# Side-chain substitutions in a minibinder against a phage head-tail adaptor

The target is a phage head-tail adaptor from a Phycisphaerales bacterium, possibly a single domain of the full protein. Its binding site spans an acidic helix, several strands bearing aromatic, aliphatic and charged side chains, and neighbouring loops. All structures and effects on binding described here come from calculation rather than experiment.

Target sequence: MRAGKLRHRIELQSVGRAKADDGQSIETFTTYATVWADIKPMRGAEAIEAQQQSGQNWFKITVRYNASINIKDRIAFKSRVFEVNYALDFEERKIFQELTCTEIV

Starting binder, 66 residues: SRYLRRQLYKYLFKYTFKRIQYYKRKYWRYVAEGKSKKKIQKVDEKLDILQKRLQRLFQLIMETKQ

Modelled complex:
Amino acid sequence: MRAGKLRHRIELQSVGRAKADDGQSIETFTTYATVWADIKPMRGAEAIEAQQQSGQNWFKITVRYNASINIKDRIAFKSRVFEVNYALDFEERKIFQELTCTEIV
Amino acid sequence: SRYLRRQLYKYLFKYTFKRIQYYKRKYWRYVAEGKSKKKIQKVDEKLDILQKRLQRLFQLIMETKQ
């Protein structure tokens, strides 16, 4: 994967605490990085199998390598939100990282 | 057999995916509630194991496709 194919800006988000109007602590997701990414729906037999097993649509989101990304994070892109299922450092060179994600609808 | 192994992997994948959803929500809740680092770390470690298992199970499903 070349950097020139990372055409979308995405927000990487982590969970934290915030105060609700009543003062109670609630979950919030805070952007910790905004990065370039490639976003592609999973295709072919992979997509059919992933959908059949999970009931959700799966996406492959490629970013430059970031050791802090994990399955507890969310990704925001425009009005769309994705949860990370697993990450793969392809080519083992820590240059790019493919995140396998599902979209929250 | 390949067929039976694939059916087992599909079952385990569904189960593992559900467990990941459960523990991910638990992780978020624990952070929001201000639970101890030890409790949060235990959930985090469980998620790490489960995500690796999920990735491997998906590979096995695809490798045993007929």
């Amino acid at each position: 994967m070349r950097a020139g194919k990372l055409r979308h800006r995405i927000e990487l988000q982590s969970v934290g605490r915030a105060k609700a109007d009543d003062g109670q602590s609630i979950e919030t997701f805070t952007t910790y990085a905004t990065v370039w990414a490639d976003i592609k729906p999973m295709r072919g037999a992979e997509a059919i199998e992933a959908q059949q097993q999970s009931g959700q649509n799966w996406f492959k989101i490629t970013v430059r390598y970031n050791a802090s990304i994990n399955i507890k994070d969310r990704i925001a892109f425009k009005s769309r939100v994705f949860e990370v299922n697993y990450a793969l450092d392809f080519e083992e060179r820590k240059i790019f990282q493919e995140l396998t994600c599902t979209e929250i609808v | 057999s390949r067929y039976l192994r694939r059916q087992l992997y599909k079952y385990l994948f569904k189960y593992t995916f559900k467990r990941i959803q459960y523990y991910k929500r638990k992780y978020w809740r624990y952070v929001a509630e201000g639970k101890s680092k030890k409790k949060i770390q235990k959930v985090d470690e469980k998620l790490d194991i489960l995500q690796k298992r999920l990735q491997r199970l998906f590979q096995l499903i695809m490798e045993t496709k007929q």

The binder lays two helices across the site. The first runs from the target's helix (E49, Q53), past its W58 and E83, to its V15 and F29. The second returns past the target's K72, I71 and Y86 to its A45 and E46. Each design modifies the running best, initially the starting binder, and is compared with it. Substitutions always refer to the binder.

## 1. W28→V

W28→V is predicted to be neutral and is not kept. Tryptophan, in the first helix, rests against target V15, F29, R74 and E83 and hydrogen-bonds to the K72 backbone. Valine gives up that bond and touches target V15, E27 and F29, suggesting that a small nonpolar group can cover the essential part of this patch.

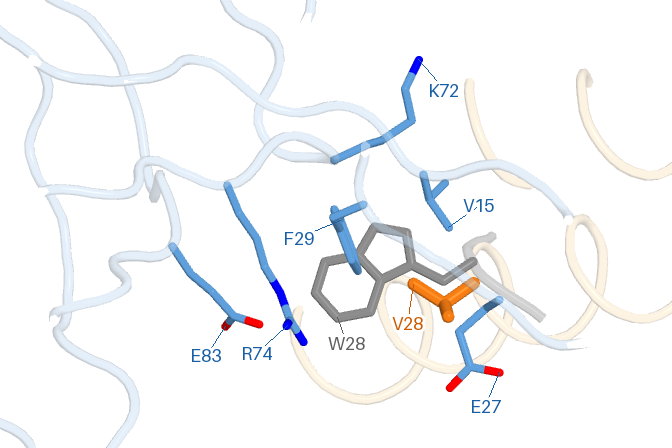
W28→V beside target V15, F29 and K72, with the old side chain in gray, the new one in orange and target residues in blue. Each close-up shows one of several predicted models, with close polar atoms joined by dashes; the discussion ignores those that don't recur across predictions.

## 2. F17→N / Q51→V

The design carrying F17→N / Q51→V scores below the running best and is discarded. Phenylalanine in the first helix lies against target S54, Q56 and W58, whereas the small, polar asparagine only grazes target N85. In the second helix, valine preserves glutamine's contact with target I71. Lost aromatic packing is the likelier cause, although the pair does not isolate it.

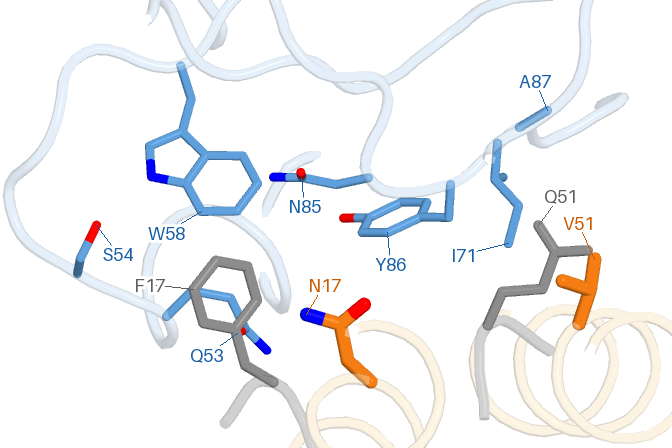
F17→N / Q51→V, shown with target S54, W58, I71 and N85.

## 3. K10→M / A32→L

K10→M / A32→L is predicted to be harmless, and the running best stands. Methionine loses lysine's salt bridge to target E49 and its contact with Q53. Leucine exchanges alanine's backbone hydrogen bond to target R17 for wider packing along S25, I26 and E27. The binder also shifts, bringing its F13 and F17 against target Y86, so gains may be offsetting losses.

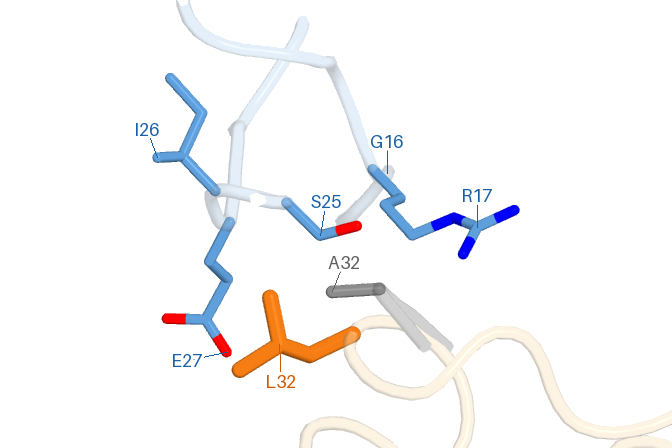
A32→L among target R17, S25, I26 and E27.

## 4. K24→A / W28→F

With K24→A / W28→F, the design scores far below the running best and is dropped. No reliable bound arrangement emerges, so the new contacts cannot be described. Alanine cannot reproduce lysine's salt bridge to target E83 or its hydrogen bonds to the I71 and V84 backbones. Phenylalanine lacks tryptophan's hydrogen-bond donor, but so did the tolerated valine. This points toward position 24, or the combined loss.

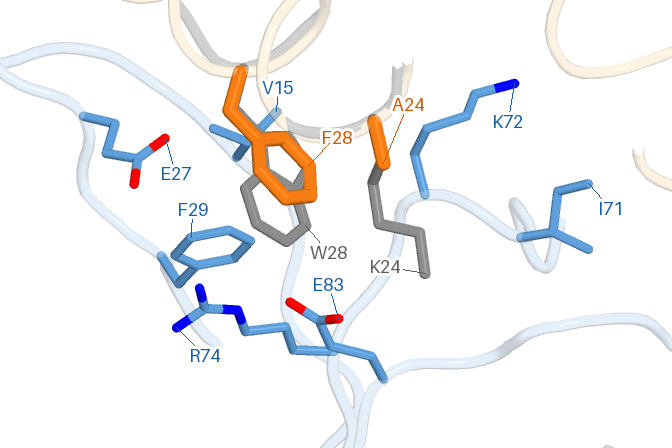
K24→A / W28→F near target V15, I71, K72 and E83.

## 5. K14→G / W28→Y

K14→G / W28→Y is predicted to be beneficial, and this design becomes the running best. Glycine removes most of lysine's contact with target Q53. Tyrosine packs against target V15, E27, F29 and K72 and retains the hydrogen bond to the K72 backbone, while binder K24 settles against target I71. The slimmer ring may fit better than tryptophan's, but this design cannot apportion the credit.

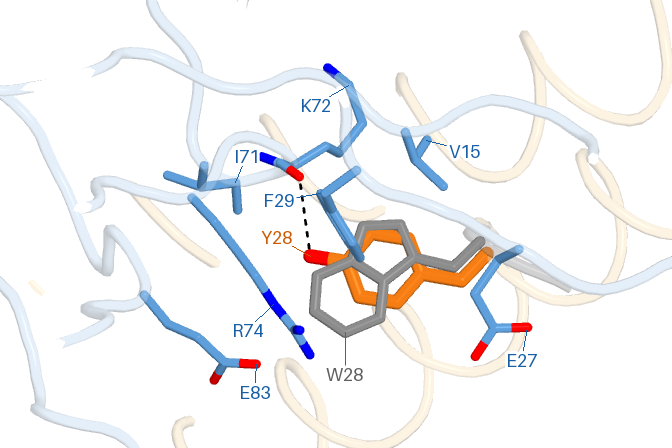
W28→Y with target V15, E27, F29 and K72.

## 6. K24→R

K24→R is expected to give a stronger binder and is carried forward. In the preceding design, lysine touches target I71 and hydrogen-bonds to the I71 and V84 backbones. Arginine keeps the V84 bond, forms a salt bridge with target E83 and hydrogen-bonds to N85. Its broad guanidinium group plausibly suits this cluster of acceptors because it donates in several directions at once.

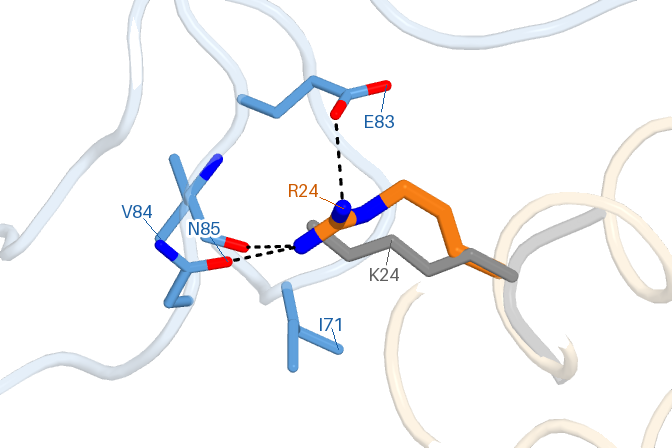
K24→R beside target I71, E83, V84 and N85.

## 7. Y28→R / D44→S

A weaker binder is expected from Y28→R / D44→S, so neither substitution is retained. Arginine still touches target V15 and F29 and gains a salt bridge to E83, but loses tyrosine's contacts with K72. In the second helix, serine replaces aspartate's salt bridge to target K72 with a hydrogen bond, and binder D48 takes over the charge pairing. A charge at 28 may sit poorly on the nonpolar patch, though either substitution could contribute.

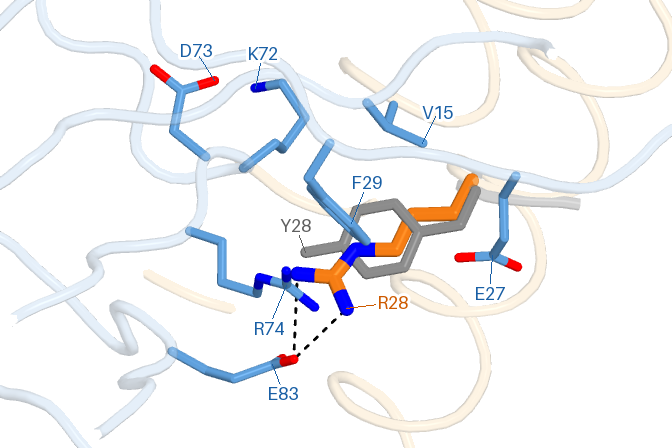
Y28→R with target V15, F29, K72 and E83.

## 8. G14→K

Restoring lysine through G14→K is predicted to be neutral, and glycine stays. Lysine regains its packing against target Q53, which glycine hardly reaches. Because the reversal makes little difference, the gain in design 5 probably comes from tyrosine at 28.

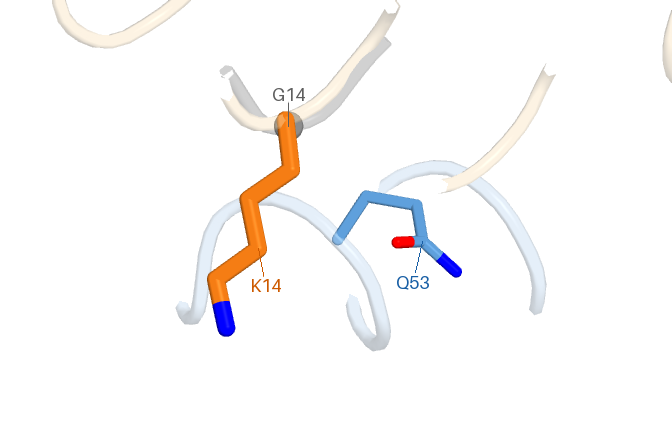
G14→K next to target Q53.

## 9. F58→M

F58→M scores above the running best and takes its place. Late in the second helix, phenylalanine rests on target E46, whereas methionine reaches both E46 and A50. Binder F13 also gains contact with target A50. A flexible, unbranched side chain may follow the surface of the target's helix more closely than a rigid ring.

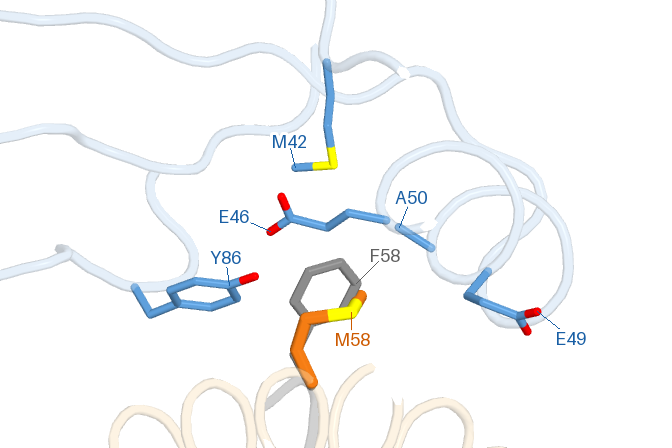
F58→M with target E46, E49 and A50.

## 10. R6→K

The prediction for R6→K is neutral, leaving arginine in place. Near the start of the first helix, arginine forms a salt bridge with target E49, while the shorter lysine finds no lasting partner. This peripheral bridge appears dispensable, perhaps because exposed ion pairs compete with water.

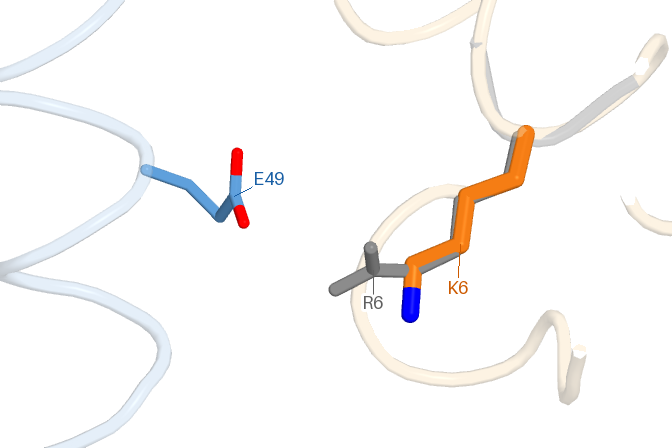
R6→K near target E49.

## 11. L54→W

L54→W is predicted to be deleterious and is set aside. Leucine in the second helix packs against target Y86, and tryptophan extends this to W58 and N85. However, binder F13 loses target W58, binder F17 loses target T102, and binder K10 loses target Q53. The bulky ring seems to gain its contacts by displacing the first helix.

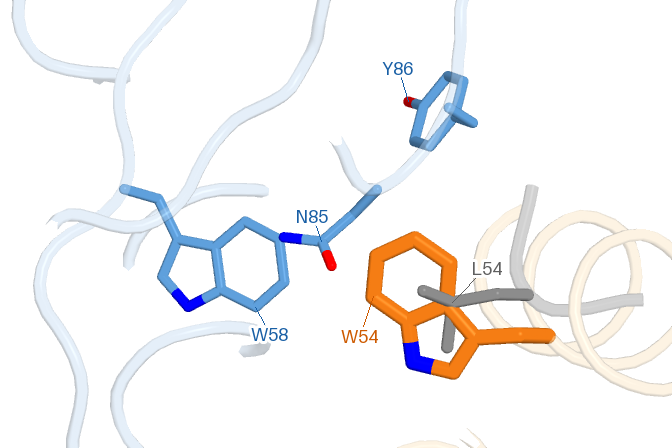
L54→W among target W58, N85 and Y86.

## 12. I20→V / L54→A

I20→V / L54→A is predicted to be harmful, and the running best is unchanged. Valine in the first helix loses isoleucine's contact with target I71, and alanine scarcely reaches target Y86. Binder F13 and F17 also lose contact with target A50 and T102, respectively. Both substitutions remove nonpolar bulk, which may leave the middle of the interface underfilled.

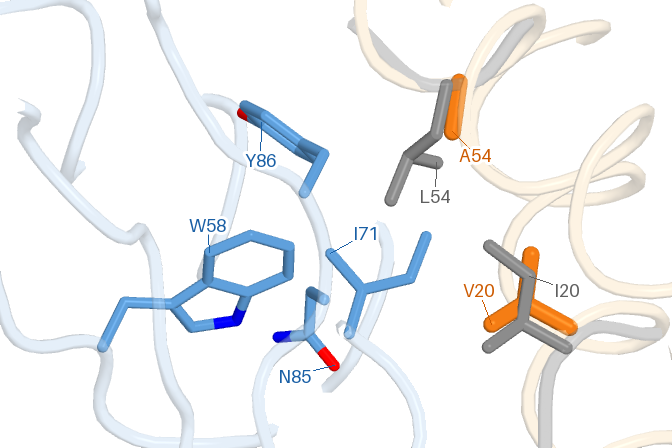
I20→V / L54→A with target W58, I71 and Y86.

## 13. Q51→V

Alone, Q51→V scores level with the running best and is not adopted. Valine keeps glutamine's packing on target I71 and Y86 and adds N85, although binder I20, R24 and L47 lose contacts with target I71. This tolerance, albeit in a later background, further implicates F17→N in design 2.

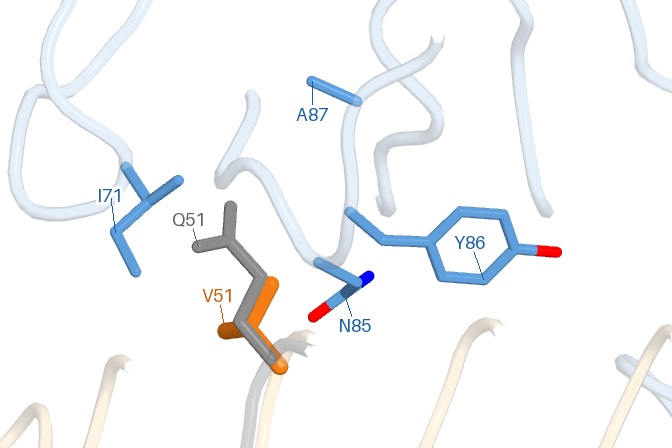
Q51→V beside target I71, N85 and Y86.

## 14. I20→V / D44→Y

I20→V / D44→Y is predicted to be harmless but is not carried forward. Valine again leaves target I71. Tyrosine gives up the salt bridge to target K72, instead packing on K72 and N70 and hydrogen-bonding to N70, while binder D48 pairs with target K72. Unless tyrosine masks a cost of valine, L54→A is the likelier source of the loss in design 12.

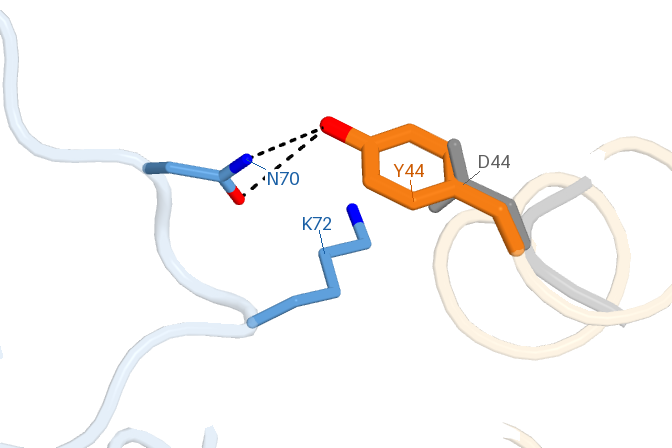
D44→Y with target N70 and K72.

## 15. M62→N

M62→N has a neutral predicted effect, so methionine remains. Near the end of the second helix, methionine lies on target A45 and E46, whereas asparagine only brushes E46. Packing at this edge seems to contribute little.

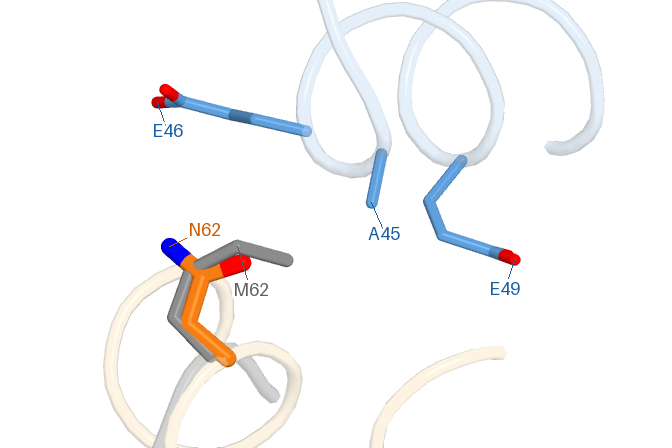
M62→N near target A45, E46 and E49.

## 16. F17→Y / Q55→W

The F17→Y / Q55→W design scores about the same as the running best, which is retained. Tyrosine preserves phenylalanine's packing on target S54, Q56, W58, N85 and T102, and adds a hydrogen bond to T102. Tryptophan keeps glutamine's contact with target Y86 but trades a hydrogen bond to the A87 backbone for packing on L88. Position 17 thus appears to accept either ring.

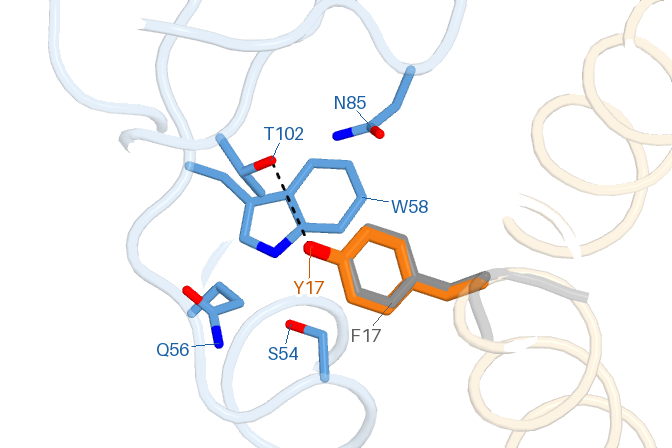
F17→Y with target S54, Q56, W58, N85 and T102.

## 17. M62→K

M62→K is predicted to be neither helpful nor harmful and is not kept. Lysine maintains methionine's contact with target E46 but loses A45, and forms no salt bridge despite the acidic surroundings. As with asparagine, the position appears permissive.

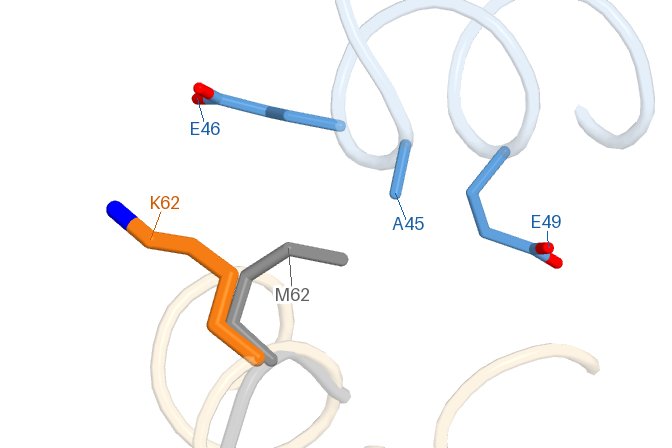
M62→K beside target A45, E46 and E49.

## 18. D44→N

D44→N is expected to bind about as well as the running best, and aspartate stays. The uncharged asparagine loses the salt bridge to target K72 and makes only slight contact with it. That bridge therefore seems optional, which makes Y28→R the more probable cause of the decline in design 7.

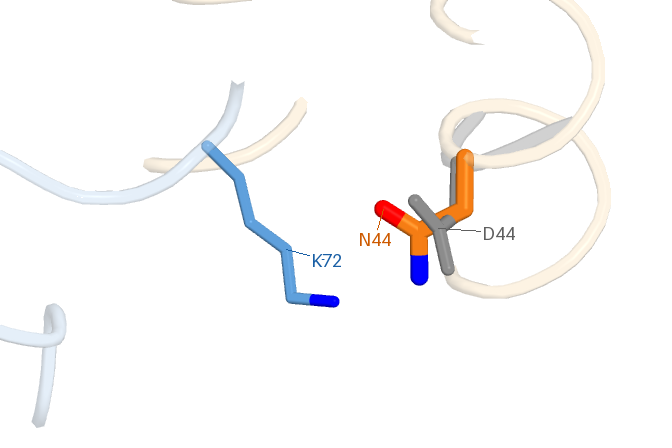
D44→N next to target K72.

## The resulting complex

The overall best is design 9, which carries K14→G / K24→R / W28→Y / F58→M. It scores far above the starting binder, and its interface is predicted with confidence.

Final binder: SRYLRRQLYKYLFGYTFKRIQYYRRKYYRYVAEGKSKKKIQKVDEKLDILQKRLQRLMQLIMETKQ

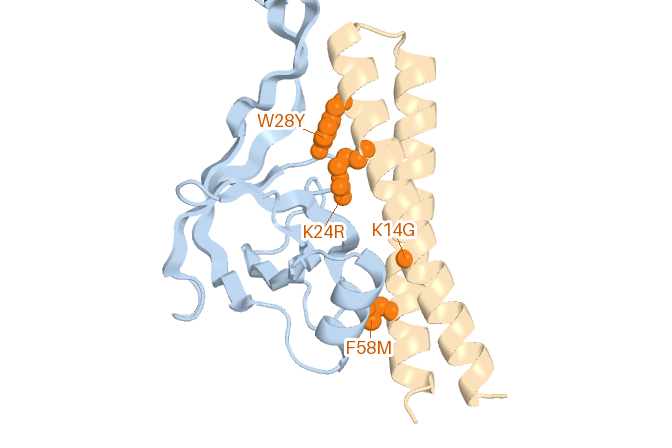
The whole final complex, with the target in pale blue, the binder in pale orange and the side chains that differ from the start as orange spheres.

## What the target asks of a binder

The predictions favor a polar anchor flanked by well-fitted nonpolar side chains. The anchor is binder position 24, where arginine engages target E83, N85 and the backbone at I71 and V84. At binder position 28, tyrosine is preferred, covering target V15 and F29 while bonding to the K72 backbone. Position 17 appears to need an aromatic ring, phenylalanine or tyrosine, against target W58 and its neighbours. In the second helix, the predictions favor medium-sized nonpolar residues: leucine at 54 against target Y86, and methionine at 58 against target E46 and A50.

Binder positions 6, 14, 44, 51 and 62 each tolerate an individual substitution, and the peripheral salt bridges to target E49 and K72 seem dispensable. The clearest thing to avoid is excess bulk at 54, which adds contacts yet weakens predicted binding. Paired substitutions also argue, less directly, against alanine at 24 or 54, a small polar residue at 17 and arginine at 28.